# Fitting a minibinder to the InsD transposase

The target was the integrase catalytic domain of InsD, the transposase of *Escherichia coli* insertion element IS2-9: KPAVPPSKRAHTGRVAVKESNQRWCSDGFEFCCDNGERLRVTFALDCCDREALHWAVTTGGFNSETVQDVMLGAVERRFGNDLPSSPVEWLTDNGSCYRANETRQFARMLGLEPKNTAVRSPESNGIAESFVKTIKRDYISIMPKPDGLTAAKNLAEAFEHYNEWHPHSALGYRSPREYLRQRA

The starting design was a helical minibinder of 90 residues: DIDAEDAGLDAEEYRRFLLRRLERYRRLARLARRNLPLQREVVEWGIASLERMGPFVERLGDPELRAAHREVLGELRADRREVERALRAQ

This is the structural model for those sequences.
Amino acid sequence: KPAVPPSKRAHTGRVAVKESNQRWCSDGFEFCCDNGERLRVTFALDCCDREALHWAVTTGGFNSETVQDVMLGAVERRFGNDLPSSPVEWLTDNGSCYRANETRQFARMLGLEPKNTAVRSPESNGIAESFVKTIKRDYISIMPKPDGLTAAKNLAEAFEHYNEWHPHSALGYRSPREYLRQRA
Amino acid sequence: DIDAEDAGLDAEEYRRFLLRRLERYRRLARLARRNLPLQREVVEWGIASLERMGPFVERLGDPELRAAHREVLGELRADRREVERALRAQ
Repeated sequence: KPAVPPSKRAHTGRVAVKESNQRWCSDGFEFCCDNGERLRVTFALDCCDREALHWAVTTGGFNSETVQDVMLGAVERRFGNDLPSSPVEWLTDNGSCYRANETRQFARMLGLEPKNTAVRSPESNGIAESFVKTIKRDYISIMPKPDGLTAAKNLAEAFEHYNEWHPHSALGYRSPREYLRQRA
Repeated sequence: DIDAEDAGLDAEEYRRFLLRRLERYRRLARLARRNLPLQREVVEWGIASLERMGPFVERLGDPELRAAHREVLGELRADRREVERALRAQ
């Protein structure tokens, strides 16, 4: 069953990412709490080691300010008090919050080079889609989410558990952090 | 641009949003400090960005936000002076 409509060119732009901190992908998703509150989550992943680098939760819409917060948190996670020494690709879909000129400029100031998935890298876009599927299926669906505050706290725990324990076939059935530790 | 209507924010949410933006620029400047040419680019861009924020800060009229905007902009301007001095000494 094709994941991409025939009118898209996604299947022609495959790019394999072989090293950490070469390409990060970002996307968003939403879910509802038991009390009807809707949470929106913006996240970034490393396309090689699959670690969730940083995320932000909001009750408002997806917006470019939240994207910038995630960019900054991800850089701080991987590079501490420094900017990356060579550009890291920042891969997103064509969503308006990712395409804003100021957000792209902010990315470049951080040492990130914005790239869009629509033309070049359906495999990297599939990584973000697979992450969302995993987080929803294996974590959000079974965690307590009576209200937004509780759900956000539990989501943070879910992201940490995912990073530490969730196996990936692409990583030889290691979790992102197992993979990172063994490459050290 | 910063637009409260596009984000669906009430005034208090908008105020917090602008405060987060100010802190974000402060953090970026700190990350850049170990590379003088990059730091210069970051502080110049940051100053321009905060100057563009000015009318929104004045429109909202919040004393805490106004003080924070002045403080971060002053920090960036001080950083610019330090970077320019350091580059001239090379």

On the target, the site combined a nonpolar patch (Leu72, Phe106, Met109 and Leu110), an acidic stretch of helix (Glu65, Asp69 and Glu76) and a loop from Gly80 to Leu83. The binder faced it with helices 1 and 2. All structures and outcomes here were computed, and none was measured. Each variant was compared with the working design, meaning the best one up to that point.

## Helix 2 and the target's Met109

Predicted binding improved with W45T. The binder's Trp45, in helix 2, had rested against the target's Gln105, Phe106 and Met109. Threonine gave up some of that packing but kept the Met109 contact and a hydrogen bond to Gln105. Elsewhere, the binder's Arg33 gained a hydrogen bond to the backbone of target Asn81, while its Arg21 and Arg24 lost polar links to target Glu102 and Gln68. A smaller side chain may have let the binder settle more comfortably. W45T joined the working design.

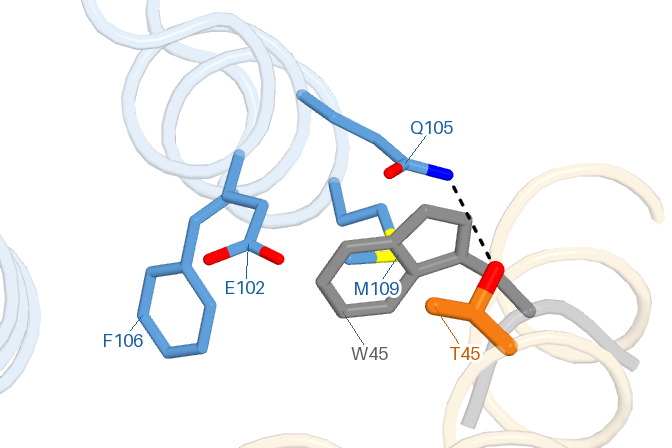
W45T beside target Glu102, Gln105, Phe106 and Met109, with the old side chain in gray, the new one in orange and target residues in blue. Each close-up shows one of several predicted models, with close polar atoms joined by dashes; the text follows the consensus of the predictions, so the two can differ.

Upon V42L, the complex was predicted to form far less readily. Leucine touched the target's Met109 from helix 2, as valine had, but the binder's Leu28 and Glu41 both lost hold of that methionine while its Leu38 moved in. One extra carbon seems to have upset a closely shared fit.

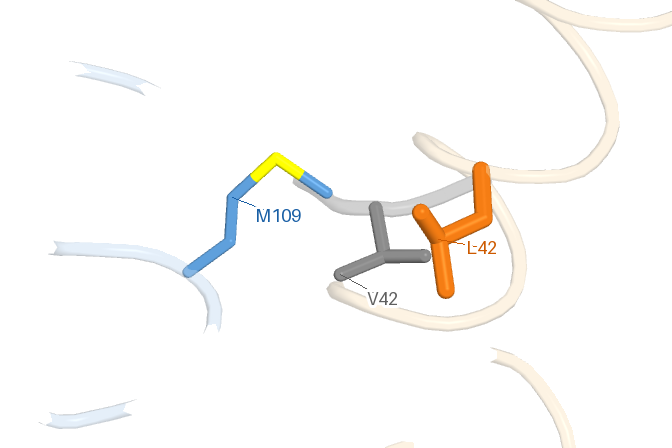
V42L next to the target's Met109.

## Around the edges of the binding face

In models of the complex, the D6M variant bound about as favorably as the working design and was not kept. Neither aspartate nor methionine made a steady target contact from this loop near the binder's N-terminus. The neighboring Glu5 gained a contact with target Glu65, to no evident benefit.

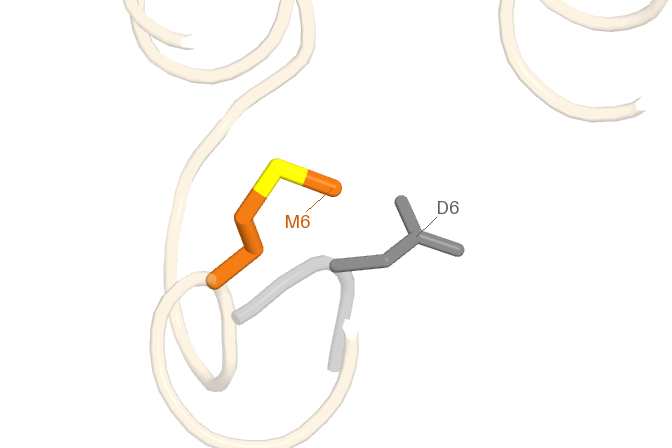
D6M, with the old binder laid onto the new pose and no target residue near enough to draw.

The predicted change in binding for L50V was negligible, so leucine stayed. This helix 2 position had no lasting contact with the target in either form. The hydrogen bond from binder Arg33 to target Asn81 disappeared, which suggests that it contributed little.

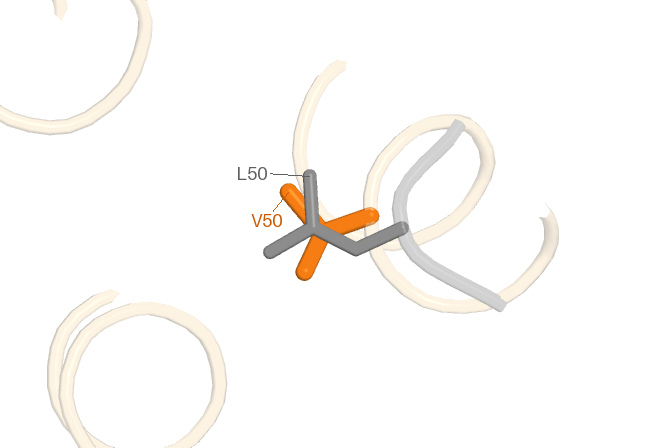
L50V, with no target residue close enough to show.

Predicted binding worsened with A32L. The binder's Ala32, at the end of helix 1, had only grazed target Leu83, whereas leucine reached target Met109. Meanwhile, the binder's Glu41, Leu28 and Arg24 lost their packing against target Met109, Leu110 and Leu72, respectively. As with V42L, added bulk apparently displaced more useful contacts than it made.

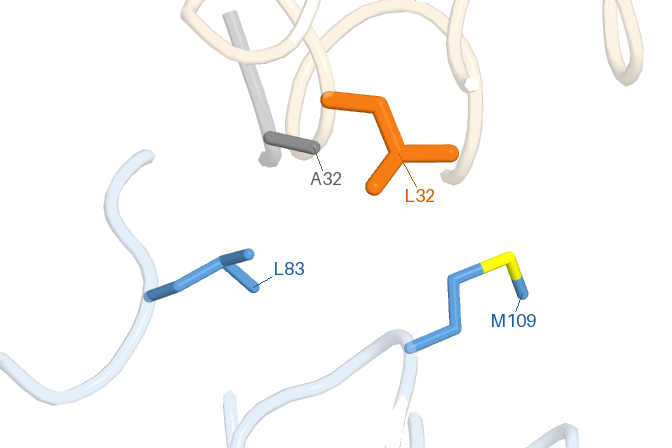
A32L with the target's Leu83 and Met109.

Upon A86E, the modelled complex formed about as readily as before, and the mutation was left out. Binder position 86 lay in helix 3, where neither alanine nor the charged glutamate engaged the target.

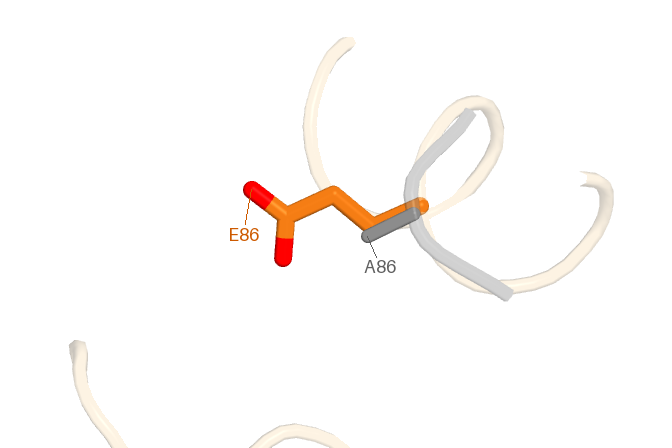
A86E, with no target residue within drawing distance.

## Helix 1 along the acidic stretch

The F17Y variant was predicted to bind about as favorably as the working design. Either ring, projecting from binder helix 1, lay against target Glu65, so the added hydroxyl seemed to matter little. The binder's Arg21 regained its salt bridge to target Glu102 without a clear payoff, and phenylalanine was retained.

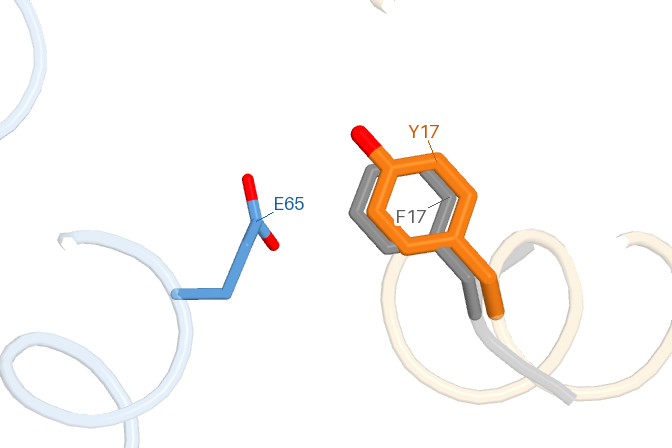
F17Y beside the target's Glu65.

For R24K, the computed change in binding was a decrease. The binder's Arg24 had formed salt bridges with target Glu65 and Asp69 while lying against Glu65, Leu72 and Phe106. Lysine kept both bridges and most of the packing, losing that on Glu65 but adding contacts with target Gln68. These similar contacts do not readily explain the drop, although arginine's broad, flat charged group may span two acids better than lysine's compact amine.

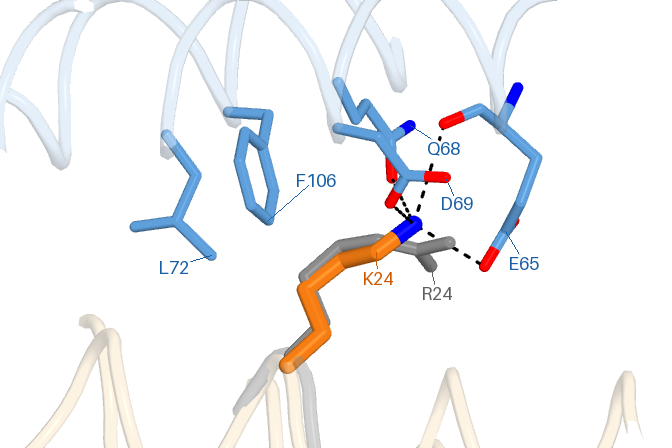
R24K among target Glu65, Gln68, Asp69, Leu72 and Phe106.

## The nonpolar patch and its flanks

Predicted binding worsened sharply with L28Y. From helix 1, the binder's Leu28 had nestled against target Phe106, Met109 and Leu110. Tyrosine merely brushed target Leu72, the pose shifted, and the binder's Val42 and Thr45 came away from the target. The long ring with its polar tip probably could not fit where leucine had.

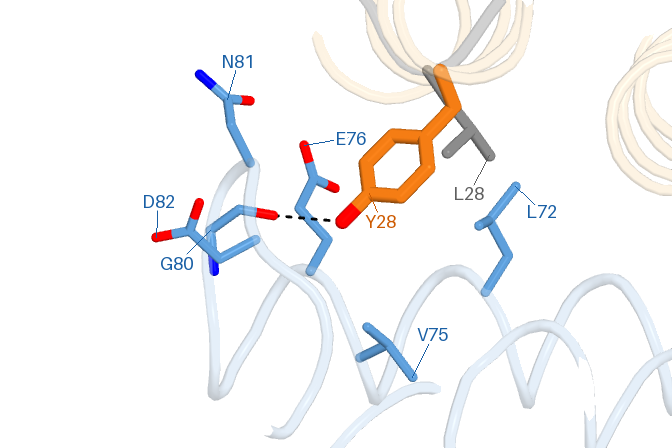
L28Y, with the old binder laid onto the new pose, near target Leu72, Val75, Glu76 and Gly80 to Asp82.

Upon L28S, the complex was expected to form less readily, though the loss was milder than with tyrosine. Serine made only glancing contact with target Leu72, Phe106 and Leu110, and new contacts from binder Leu9 and Phe17 to target Phe62 did not compensate. A small polar residue presumably left the patch underfilled, which cost less than overfilling it.

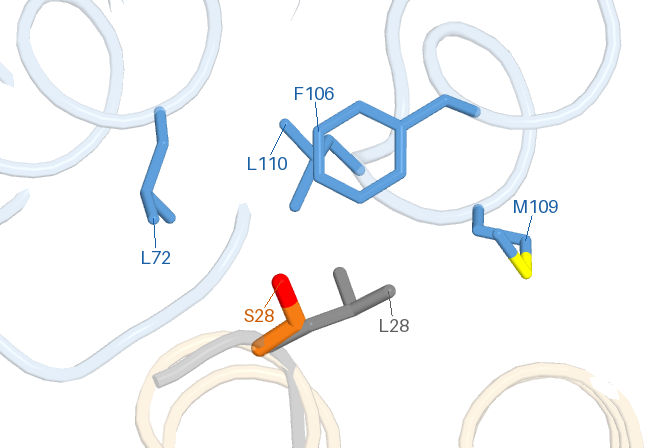
L28S facing target Leu72, Phe106, Met109 and Leu110.

In the modelled complex, the R20Y variant bound far less favorably than the working design. The binder's Arg20, in helix 1, had made a salt bridge with target Asp69. Tyrosine still touched that aspartate and hydrogen-bonded to it, but offered no positive charge. Losing the charge pair was a likely cause, though contacts also shifted elsewhere, with binder Arg24 leaving target Leu72 and binder Leu31 leaving target Glu76.

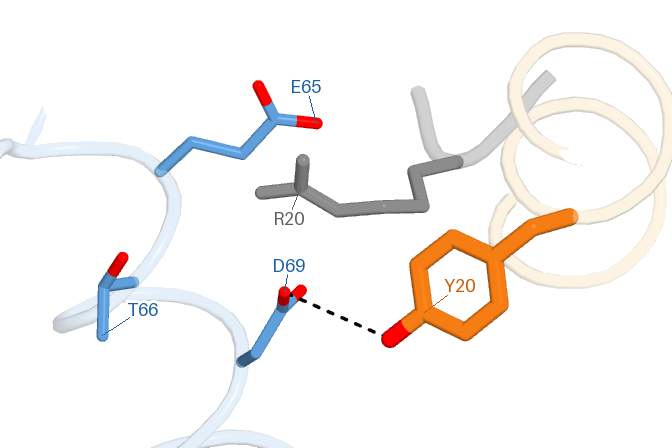
R20Y near the target's Glu65, Thr66 and Asp69.

The predicted effect of E41F was a large decrease in binding. Phenylalanine might seem a natural partner for the target's Met109, but the binder's Glu41 already leaned on it from helix 2, and the ring found no additional partner. The only contact lost was the hydrogen bond from binder Thr45 to target Gln105, which hardly explains so large a drop.

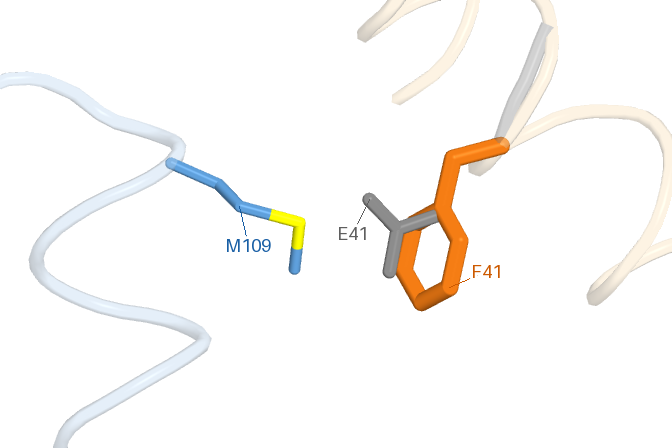
E41F beside target Met109, with the old binder laid onto the new pose.

## Helix 1 at the target's loop

Predicted binding became much worse with L31E. The binder's Leu31 had been tucked against target Glu76, Asn81, Asp82 and Leu83. With glutamate, the binder could not be placed reliably, so its new contacts are unknown. Repulsion from the two nearby acids, along with lost nonpolar packing, is a plausible reason.

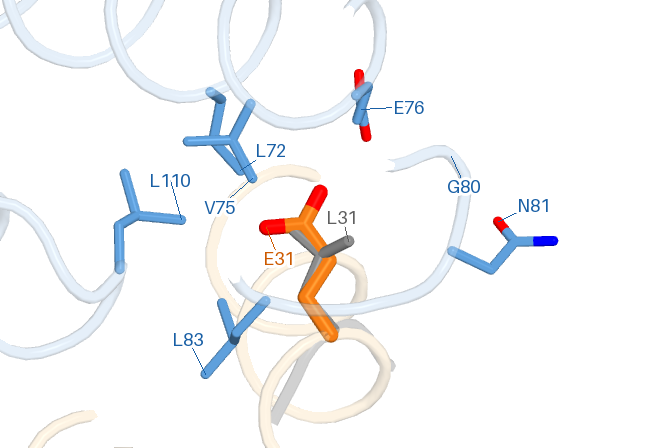
L31E laid onto the earlier design's pose, near target residues including Leu72, Glu76, Asn81 and Leu83.

Upon L31W, the complex was predicted to form far less readily, and again no dependable arrangement emerged. Tryptophan is largely nonpolar but much bigger than leucine, suggesting that the space beside the target's loop imposed a size limit too.

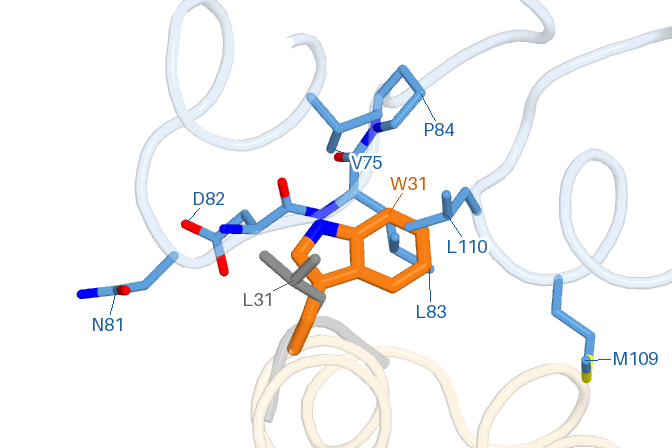
L31W laid onto the earlier design's pose, near target residues including Val75, Asp82, Leu83 and Leu110.

As modelled, the L31N variant bound less favorably than the working design, though it suffered less than the glutamate and tryptophan variants. Asparagine hydrogen-bonded to the backbone of target Gly80 and Asp82 and stayed against Asn81 and Asp82, but lost the packing on Glu76 and Leu83. Being neutral and close to leucine in size, it probably fitted the space without replacing the nonpolar contact.

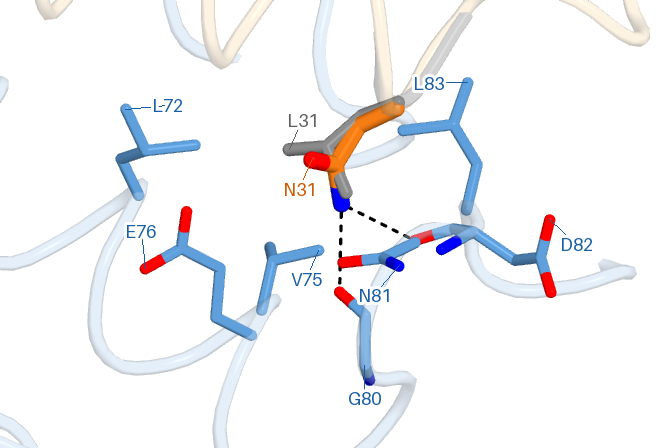
N31 of the L31N variant with target Leu72, Val75, Glu76 and Gly80 to Leu83.

## The middle of helix 1

For L28P, the computed change in binding was a steep decrease. Where leucine had covered target Phe106, Met109 and Leu110, the proline variant yielded no trustworthy pose. Proline lacks both leucine's reach and the backbone NH needed for helical hydrogen bonding, so it may have distorted binder helix 1 as well as vacating the patch.

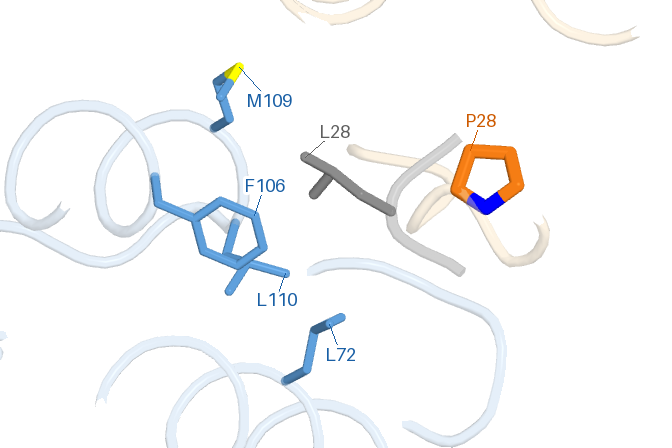
L28P laid onto the earlier design's pose, with target Leu72, Phe106, Met109 and Leu110.

Predicted binding improved with L22G. Neither leucine nor glycine held a steady target contact at this helix 1 position, but the binder's Tyr25 now met target Phe106, and its Leu38 met target Met109. Glycine usually destabilizes helices, and the contacts give no direct explanation. Removing the side chain may have let the binder's helices adjust against the nonpolar patch. L22G was carried forward.

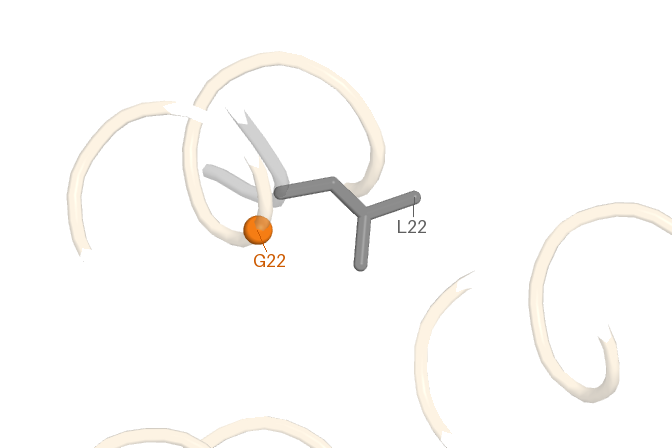
L22G, with no target residue near enough to be drawn.

## The interface as a whole

The best design combined L22G/W45T and was predicted to bind far better than the start: DIDAEDAGLDAEEYRRFLLRRGERYRRLARLARRNLPLQREVVETGIASLERMGPFVERLGDPELRAAHREVLGELRADRREVERALRAQ

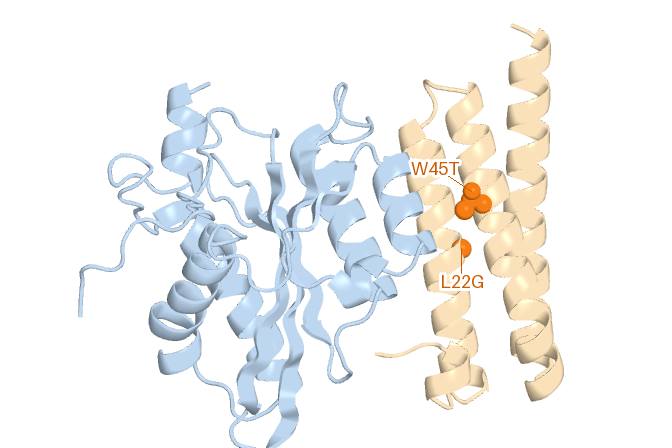
The final complex, with the target in pale blue, the binder in pale orange and the L22G/W45T positions as orange spheres.

The predictions favor medium-sized nonpolar side chains at two binder positions: Leu28 on the target's Phe106, Met109 and Leu110, and Leu31 against its Glu76 and adjoining loop. They also favor positive charge along the acidic stretch, with arginine preferred over tyrosine at binder position 20 and over lysine at 24. The binder's Arg27 paired with target Glu76, and its Arg33 and Arg34 with target Asp82, though these three were never varied. Around the target's Met109, the models favor compact binder residues, namely Ala32, Val42 and Thr45, alongside Leu38 and Glu41. Away from direct contact, they prefer glycine to leucine at binder position 22.

The same predictions argue against large rings or polar residues at binder positions 28 and 31, proline at 28, negative charge at 31, and extra bulk at 32, 41 or 42, where a bigger nonpolar side chain consistently fared worse.